Biochemist: The target is an ATP-binding protein from an unclassified member of the Caldilineaceae, possibly just one domain of it. Where is the site?

Structural biologist: On a helical face and the neighbouring loop. All structures and changes in binding here come from computation, not measurement.

Biochemist: The target sequence is: MSTTRSIHIDLGAPELPRLAAAVEEMAEIEGWMPDLAFQIQLALDEIGDNLVEHRAQAQSTYMKVTLDSQDQAVTVEVVDDGIAFDPTADAPAADVTSALEDRPIGGLGLHLIRTLMNKVDYRREGGRNILTLVKHRTP

Our first template, a 91-residue minibinder, is: MTEEEARELAFRLIERMARGGSYDFLDDFFDDPADKARFIGDAKLYVQLLRIAENSKSPKDRDKWYEAARIVMDIISDFLVEVAERKRRAQ

Predicted complex (target, then binder):
Amino acid sequence: MSTTRSIHIDLGAPELPRLAAAVEEMAEIEGWMPDLAFQIQLALDEIGDNLVEHRAQAQSTYMKVTLDSQDQAVTVEVVDDGIAFDPTADAPAADVTSALEDRPIGGLGLHLIRTLMNKVDYRREGGRNILTLVKHRTP
Amino acid sequence: MTEEEARELAFRLIERMARGGSYDFLDDFFDDPADKARFIGDAKLYVQLLRIAENSKSPKDRDKWYEAARIVMDIISDFLVEVAERKRRAQ
């Protein structure tokens, strides 16, 4: 059996706390281990913060988050109405030669999310960006 | 290799990376260039998270970013255990 919840976030208003609350509620209902709940929350905080920060340039007005909790995995779908942008397509090649601390303070985004999640997929559909994250519930 | 030993190894490798210069010393541990590249990337992420935590203006944000760094170190440690096991089986 799965539990599914969706939440609509107006990017032009301070609604990101509603997303955090929805994740906390789902974690309690579904019995997510604390590290699982934290990683889902952190990924969504990063995605939400980026969408809010760049909403004017991306022409985005909302994000819709669907949390689907199954016995073996949590699937998170994030939909936005901005211009087409595939965060998975333009990842730079791993920088294996630069100094350890050369990484800029900004731009955490995709690398953090890919490191935390088991799967990250992007698609463009019906004028919307759809990012799908999968995290396994057991090691 | 235990997870604790892997964590200690990760810290030693990252500390040596922090001294600067070439990362060629990592070739002593990583036979597969893809494994080396993954380790370097995750190590840089770990250090970046620590810097973000240390520069955070609120205790709540600082705690959040230190927890993120801890999780990334756990991921690095697990990866090193896996790499060491693969090397052992290949012998």
């Amino acid at each position: 059996m799965s539990t599914t919840r969706s939440i609509h976030i107006d990017l032009g208003a301070p609604e990101l706390p509603r997303l955090a609350a929805a994740v906390e509620e789902m974690a309690e209902i579904e019995g997510w281990m604390p590290d699982l709940a934290f990683q889902i929350q952190l990924a969504l905080d990063e995605i939400g913060d980026n969408l809010v920060e760049h909403r004017a340039q991306a022409q985005s007005t909302y994000m819709k988050v669907t949390l689907d909790s199954q016995d073996q995995a949590v699937t998170v779908e994030v939909v936005d109405d901005g211009i087409a942008f595939d965060p998975t397509a333009d990842a730079p090649a791993a920088d294996v030669t630069s100094a350890l601390e050369d990484r800029p303070i900004g731009g955490l985004g995709l690398h953090l999310i890919r490191t935390l999640m088991n799967k990250v997929d992007y698609r463009r559909e019906g004028g919307r960006n759809i990012l799908t994250l999968v995290k396994h519930r057991t090691p | 290799m235990t997870e604790e030993e892997a964590r200690e190894l990760a810290f030693r490798l990252i500390e040596r990376m922090a001294r600067g210069g070439s990362y060629d010393f990592l070739d002593d541990f990583f036979d597969d260039p893809a494994d080396k590249a993954r380790f370097i990337g995750d190590a840089k992420l770990y250090v970046q998270l620590l810097r973000i935590a240390e520069n955070s203006k609120s205790p709540k944000d600082r705690d959040k970013w230190y927890e993120a760094a801890r999780i990334v170190m756990d991921i690095i440690s697990d990866f090193l255990v896996e790499v060491a096991e693969r090397k052992r089986r290949a012998q």

Each mutant is compared with the template, meaning the best design so far. What about I52Y with A68M?

Structural biologist: Binder Ile52 grazes target Ile105 and Leu108, and binder Ala68 rests against target Phe38. The mutant ranks far worse, with no reliable placement on the target. Both side chains grow, so crowding is plausible at either position.

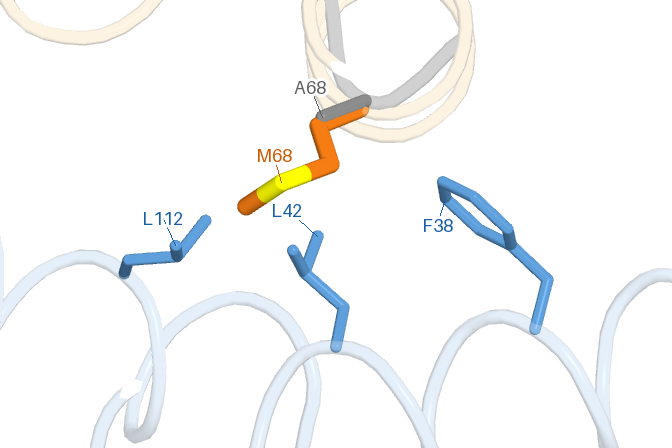
A68M, overlaid on the template's pose near target Phe38, Leu42 and Leu112, with the old side chain gray, the new one orange and target residues blue. Each close-up shows one of several predicted models, with close polar atoms joined by dashes; only those that persist from model to model count as bonds in the text.

Biochemist: And A43E?

Structural biologist: Binder Ala43 only brushes target Leu100. Predicted affinity is essentially unchanged, and the template stays. The glutamate finds no lasting partner. The binder gains a backbone hydrogen bond to target His111 but loses contacts with target Ser98 and Leu100, perhaps an even trade.

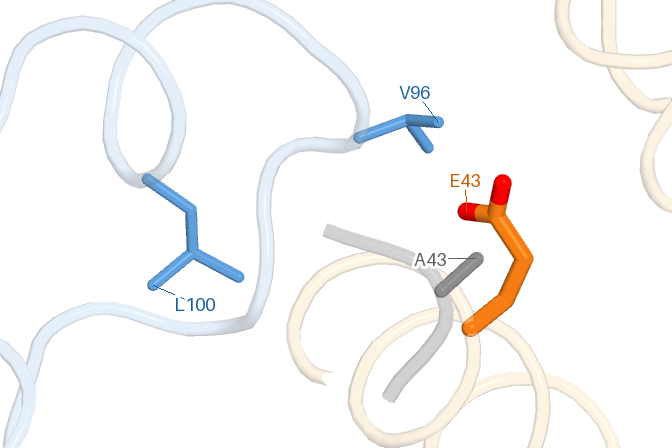
A43E beside target Val96 and Leu100.

Biochemist: What about A37K, A43L, V47A and K64R together?

Structural biologist: Binder Ala37 and Ala43 skim target Val96 and Leu100, respectively. Binder Val47 packs against target Leu100, and binder Lys64 against target Phe38 and Leu42. Predicted affinity falls sharply. The pose is uncertain, so contacts cannot identify the cause.

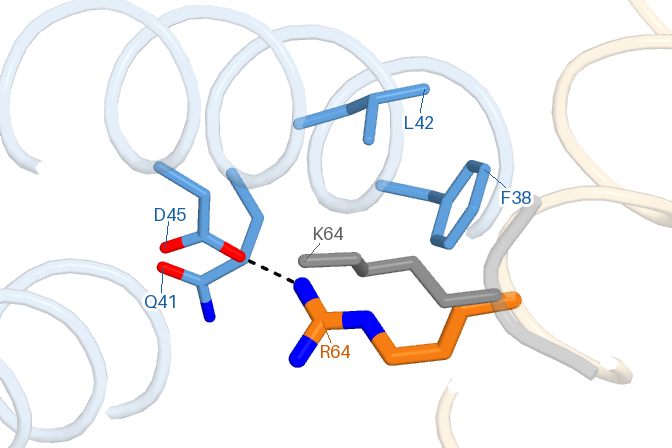
K64R with target Phe38, Gln41, Leu42 and Asp45.

Biochemist: Suppose K64R comes with Q48R instead?

Structural biologist: Binder Lys64 has those same partners. Binder Gln48 hydrogen-bonds to target Arg103 and the backbone of Pro104 and Ile105, and packs against Arg103 and Leu108. This ranks worse, without a dependable pose. An arginine facing target Arg103 may be repelled, though K64R could contribute too.

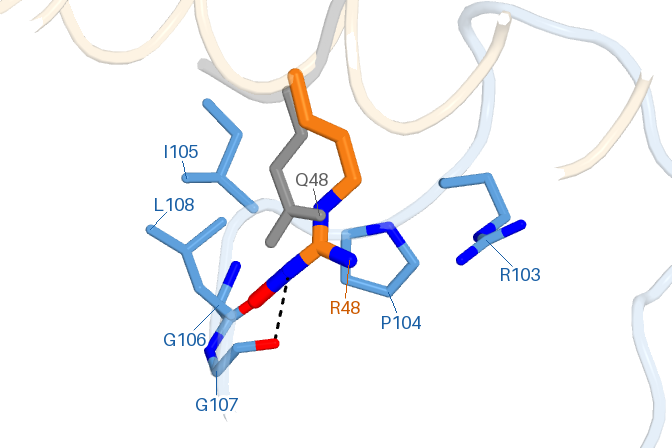
Q48R by the target stretch from Arg103 to Leu108.

Biochemist: How do M17L and L49M fare?

Structural biologist: Binder Met17 lies against target Leu100, and binder Leu49 against target Leu108. Predicted affinity falls. The new leucine makes no stable contact, while the methionine meets target Leu112. Hydrogen bonds to target Ser98, Leu100 and Arg103 disappear, suggesting a looser hold on the loop despite a new bond to His111.

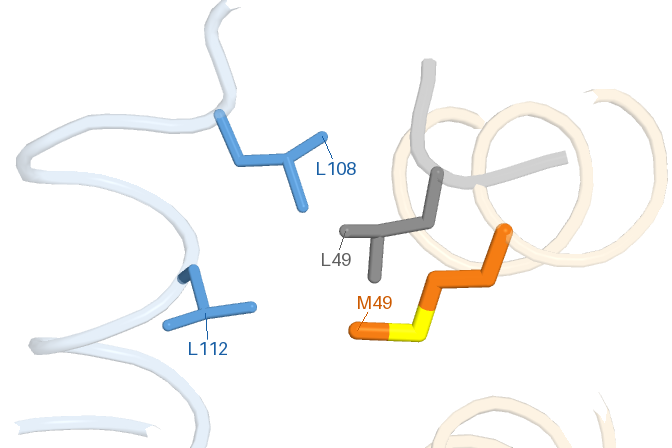
L49M near target Leu108 and Leu112.

Biochemist: And D42H with K64V?

Structural biologist: Binder Asp42 hydrogen-bonds to target His111, and binder Lys64 covers target Phe38 and Leu42. The pair ranks far worse, and no trustworthy pose emerges. Histidine might disrupt the hydrogen bond, or valine might lack lysine's reach.

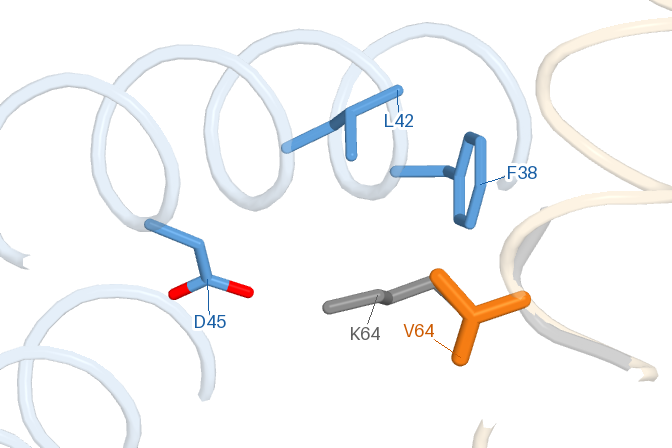
K64V, overlaid on the template's pose, with target Phe38, Leu42 and Asp45.

Biochemist: What does Q48D do alone?

Structural biologist: It replaces the binder glutamine that bonds to target Arg103 and the loop backbone. Predicted affinity rises, making this the template. The binder shifts, its aspartate only grazes target Leu108, and some contacts with target Val96, Ser98 and Leu100 go. These contacts don't explain the gain, although an acid may suit the vicinity of target Arg103.

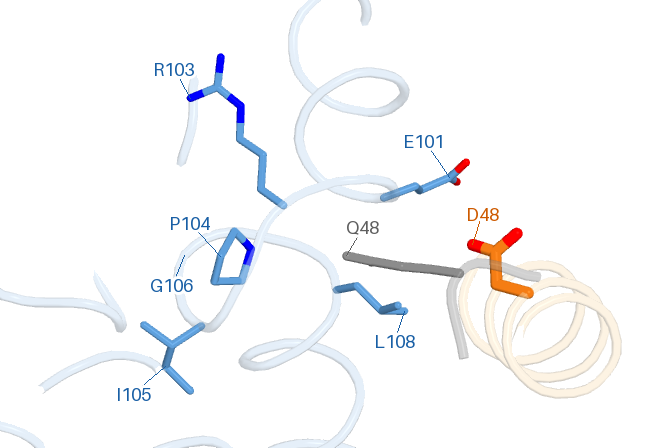
Q48D among target Glu101, Arg103, Pro104, Ile105, Gly106 and Leu108.

Biochemist: And reversing that charge with D48K?

Structural biologist: Binder Asp48 has just that light touch on target Leu108. The mutant ranks worse. In a shifted pose, the lysine packs against target Leu42 and Asp45 and forms a salt bridge with Glu46. Positive charge here seems to favor a different, less suitable seating.

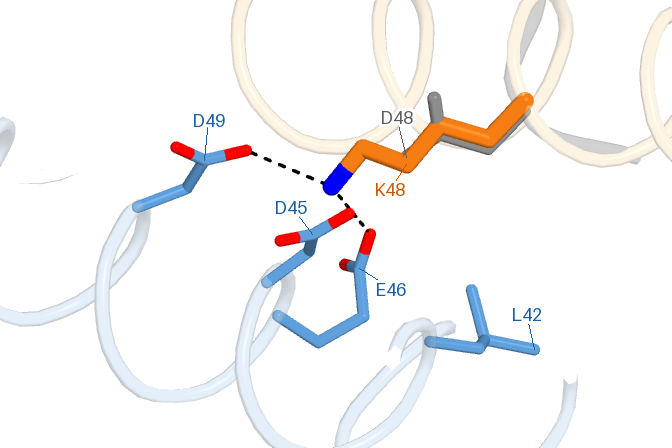
D48K, with the old binder overlaid on the new pose, near target Leu42, Asp45, Glu46 and Asp49.

Biochemist: What about D42N, K44Y, K64R and E67D?

Structural biologist: In this template, binder Asp42 hydrogen-bonds to target Thr115, and binder Lys44 has no consistent partner. Binder Lys64 and Glu67 touch target Phe38, the glutamate close to target Asp35. Predicted affinity falls. The pose moves, keeping the Thr115 bond and Phe38 packing. The tyrosine meets target Asp95, Ser98, Leu100 and Arg103, and the arginine pairs with target Asp45. These added contacts leave the decline unexplained.

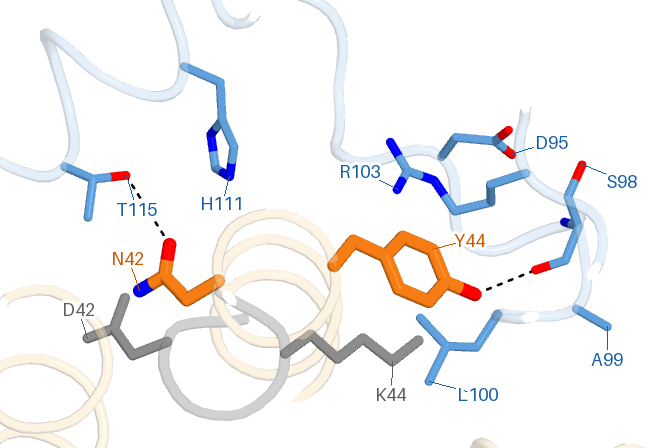
K44Y and D42N with target Asp95, Ser98, Ala99, Leu100, Arg103, His111 and Thr115.

Biochemist: And F11M, K44S, I52V and D74E?

Structural biologist: Binder Phe11, Lys44 and Asp74 lack persistent target contacts, and binder Ile52 skims target Leu108. This combination ranks better and becomes the template. The pose shifts, and the valine packs against target Ile105 and Leu108. The serine brushes target Leu100 and Arg103, the methionine stays out of contact, and the glutamate sits near target Asp35 despite their like charges. Smaller side chains may let the loop settle against the binder, but no mutation can be credited alone.

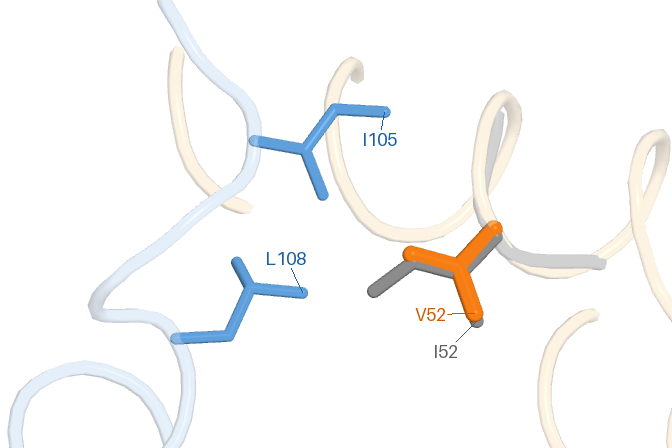
I52V, with the old binder overlaid on the new pose, beside target Ile105 and Leu108.

Biochemist: How about A18H with D48T?

Structural biologist: Binder Ala18 lightly touches target Ala99, Leu100 and Glu101. Binder Asp48 now forms a salt bridge with target Arg103 and packs against Leu108. Predicted affinity drops. The histidine reaches target Leu100, and the threonine contacts target Ile105 and Leu108, but that packing probably cannot replace the lost charge pair.

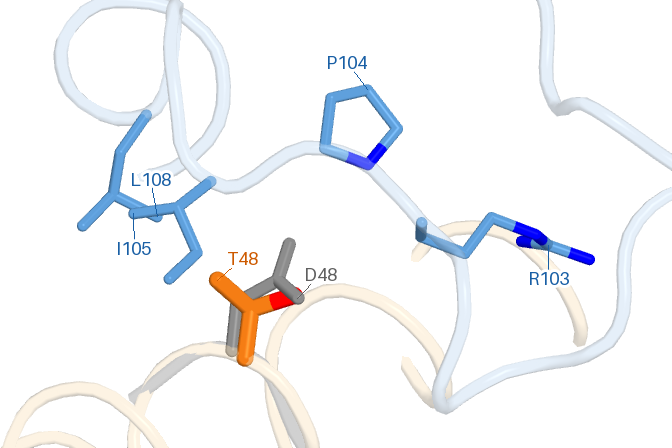
D48T with target Arg103, Pro104, Ile105 and Leu108.

Biochemist: And A18E with E67N?

Structural biologist: Binder Ala18 again skims the loop, while binder Glu67 lies on target Phe38 near Asp35. Predicted affinity rises, and both mutations enter the template. The new glutamate packs against target Leu100, and the asparagine keeps the Phe38 contact without a negative charge. Added packing, reduced repulsion or both could be responsible.

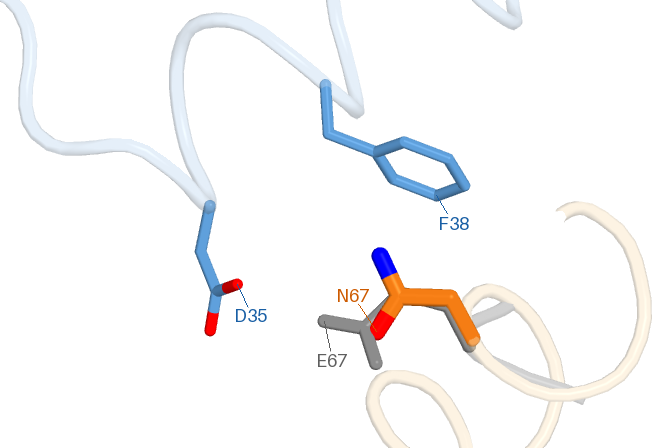
E67N beside target Asp35 and Phe38.

Biochemist: What happens with L49M and N67W?

Structural biologist: Binder Leu49 now contacts target Leu112, and binder Asn67 target Phe38. The mutant ranks worse. Both contacts persist, and the tryptophan adds packing against target Pro34 and a hydrogen bond to Asp35. Elsewhere, binder Tyr23 loses its bond to target Ser98, but other contacts form, so the cause is unclear.

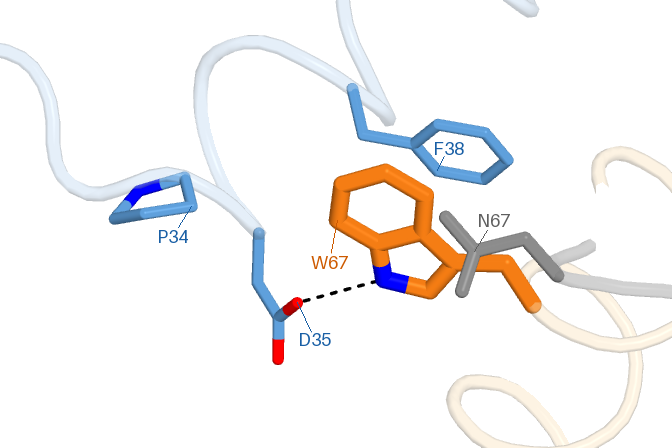
N67W with target Pro34, Asp35 and Phe38.

Biochemist: And V52R with N67L?

Structural biologist: Binder Val52 only grazes target Leu108 in this template, and binder Asn67 rests on target Phe38. Down goes the predicted affinity. The leucine retains Phe38, and the arginine pairs with target Glu46. However, binder Asp48 loses its salt bridge to target Arg103, and binder Arg51 leaves target Ile105, possibly costing more than the new pairing supplies.

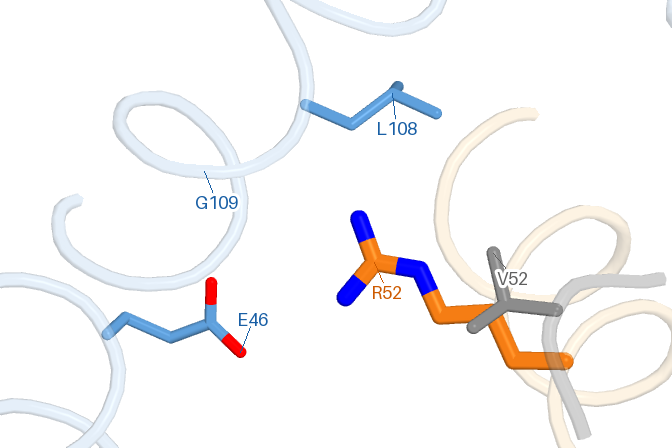
V52R near target Glu46, Leu108 and Gly109.

Biochemist: What about M17W, G20W, G41T and K64F?

Structural biologist: Binder Met17 packs against target Leu100, and binder Lys64 against target Phe38 and Leu42. Binder Gly20 brushes target Ala99, and binder Gly41 brushes target Ala94 and His111. This ranks far worse. The replacements keep those contacts, except that binder Trp20 has no settled partner. Contacts explain little here; replacing glycines might strain the binder.

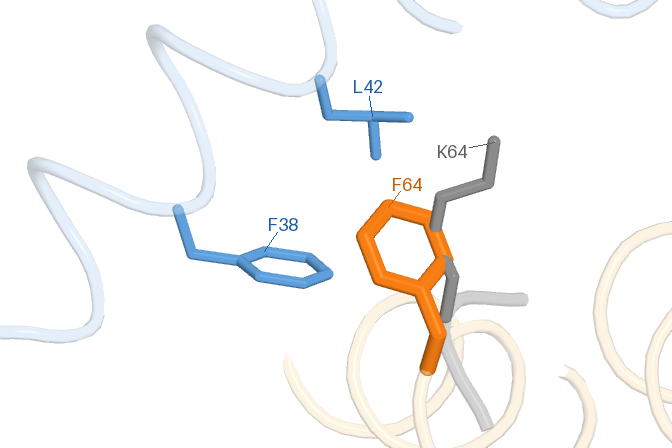
K64F against target Phe38 and Leu42.

Biochemist: And M17F, G21L, Y23E and I75F?

Structural biologist: Binder Met17 touches target Leu100, while binder Gly21 has no regular partner. Binder Tyr23 packs against target Val96 and hydrogen-bonds to the backbone of Ser98 and Leu100. Binder Ile75 meets target Thr115 and Leu116. Predicted affinity falls. Binder Phe75 keeps its partners, but the other replacements make no lasting contact, so a weakened grip on the loop is a likely cause.

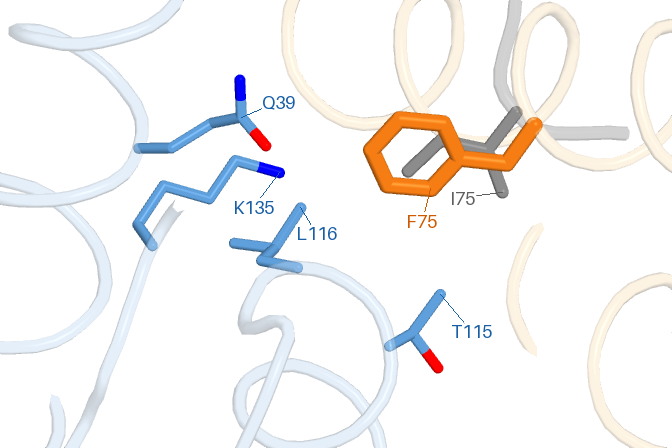
I75F among target Gln39, Thr115, Leu116 and Lys135.

Biochemist: Which design is best overall?

Structural biologist: The template carrying F11M, A18E, K44S, Q48D, I52V, E67N and D74E. It ranks far better than the start, with a confidently predicted interface.

Its sequence is: MTEEEARELAMRLIERMERGGSYDFLDDFFDDPADKARFIGDASLYVDLLRVAENSKSPKDRDKWYNAARIVMEIISDFLVEVAERKRRAQ

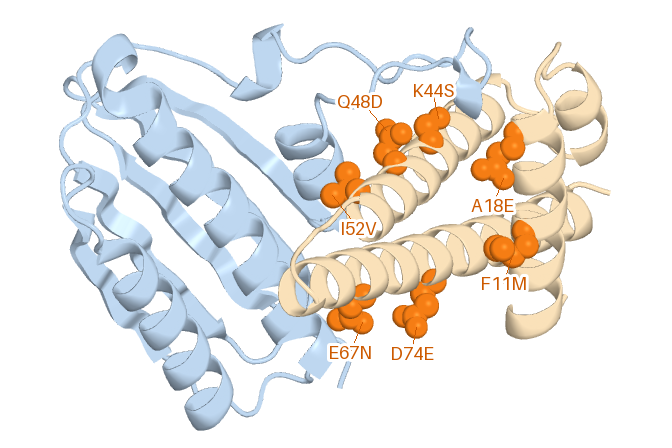
The final complex, with the target pale blue, the binder pale orange and side chains that differ from the start as orange spheres.

Biochemist: So what does this target want from a binder?

Structural biologist: The predictions favor holding both the loop and the helices. At the loop, they favor an acid at binder position 48, facing target Arg103; this is the only improvement isolated to one mutation. Binder Tyr23 supplies packing against target Val96 and hydrogen bonds to the loop backbone, while binder Met17 and Glu18 cover target Leu100. Small side chains at binder positions 44 and 52 belong to an improved combination.

On the helices, aliphatic binder Leu45, Leu49 and Ile75 cover target His111, Leu112, Thr115 and Leu116 between them. Binder Lys64, Ala68, Ile71 and a neutral Asn67 surround target Phe38, binder Trp65 meets target Leu42, and binder Arg70 pairs with target Asp35.

The predictions disfavor positive charge at binder position 48. Mutants that enlarge binder residue 52, put bulky hydrophobic groups at 67, or replace Met17, Tyr23 or Lys64 also rank worse, though always alongside other mutations. Extra contacts alone are a poor guide, especially when they come at the expense of the hold on the target's loop.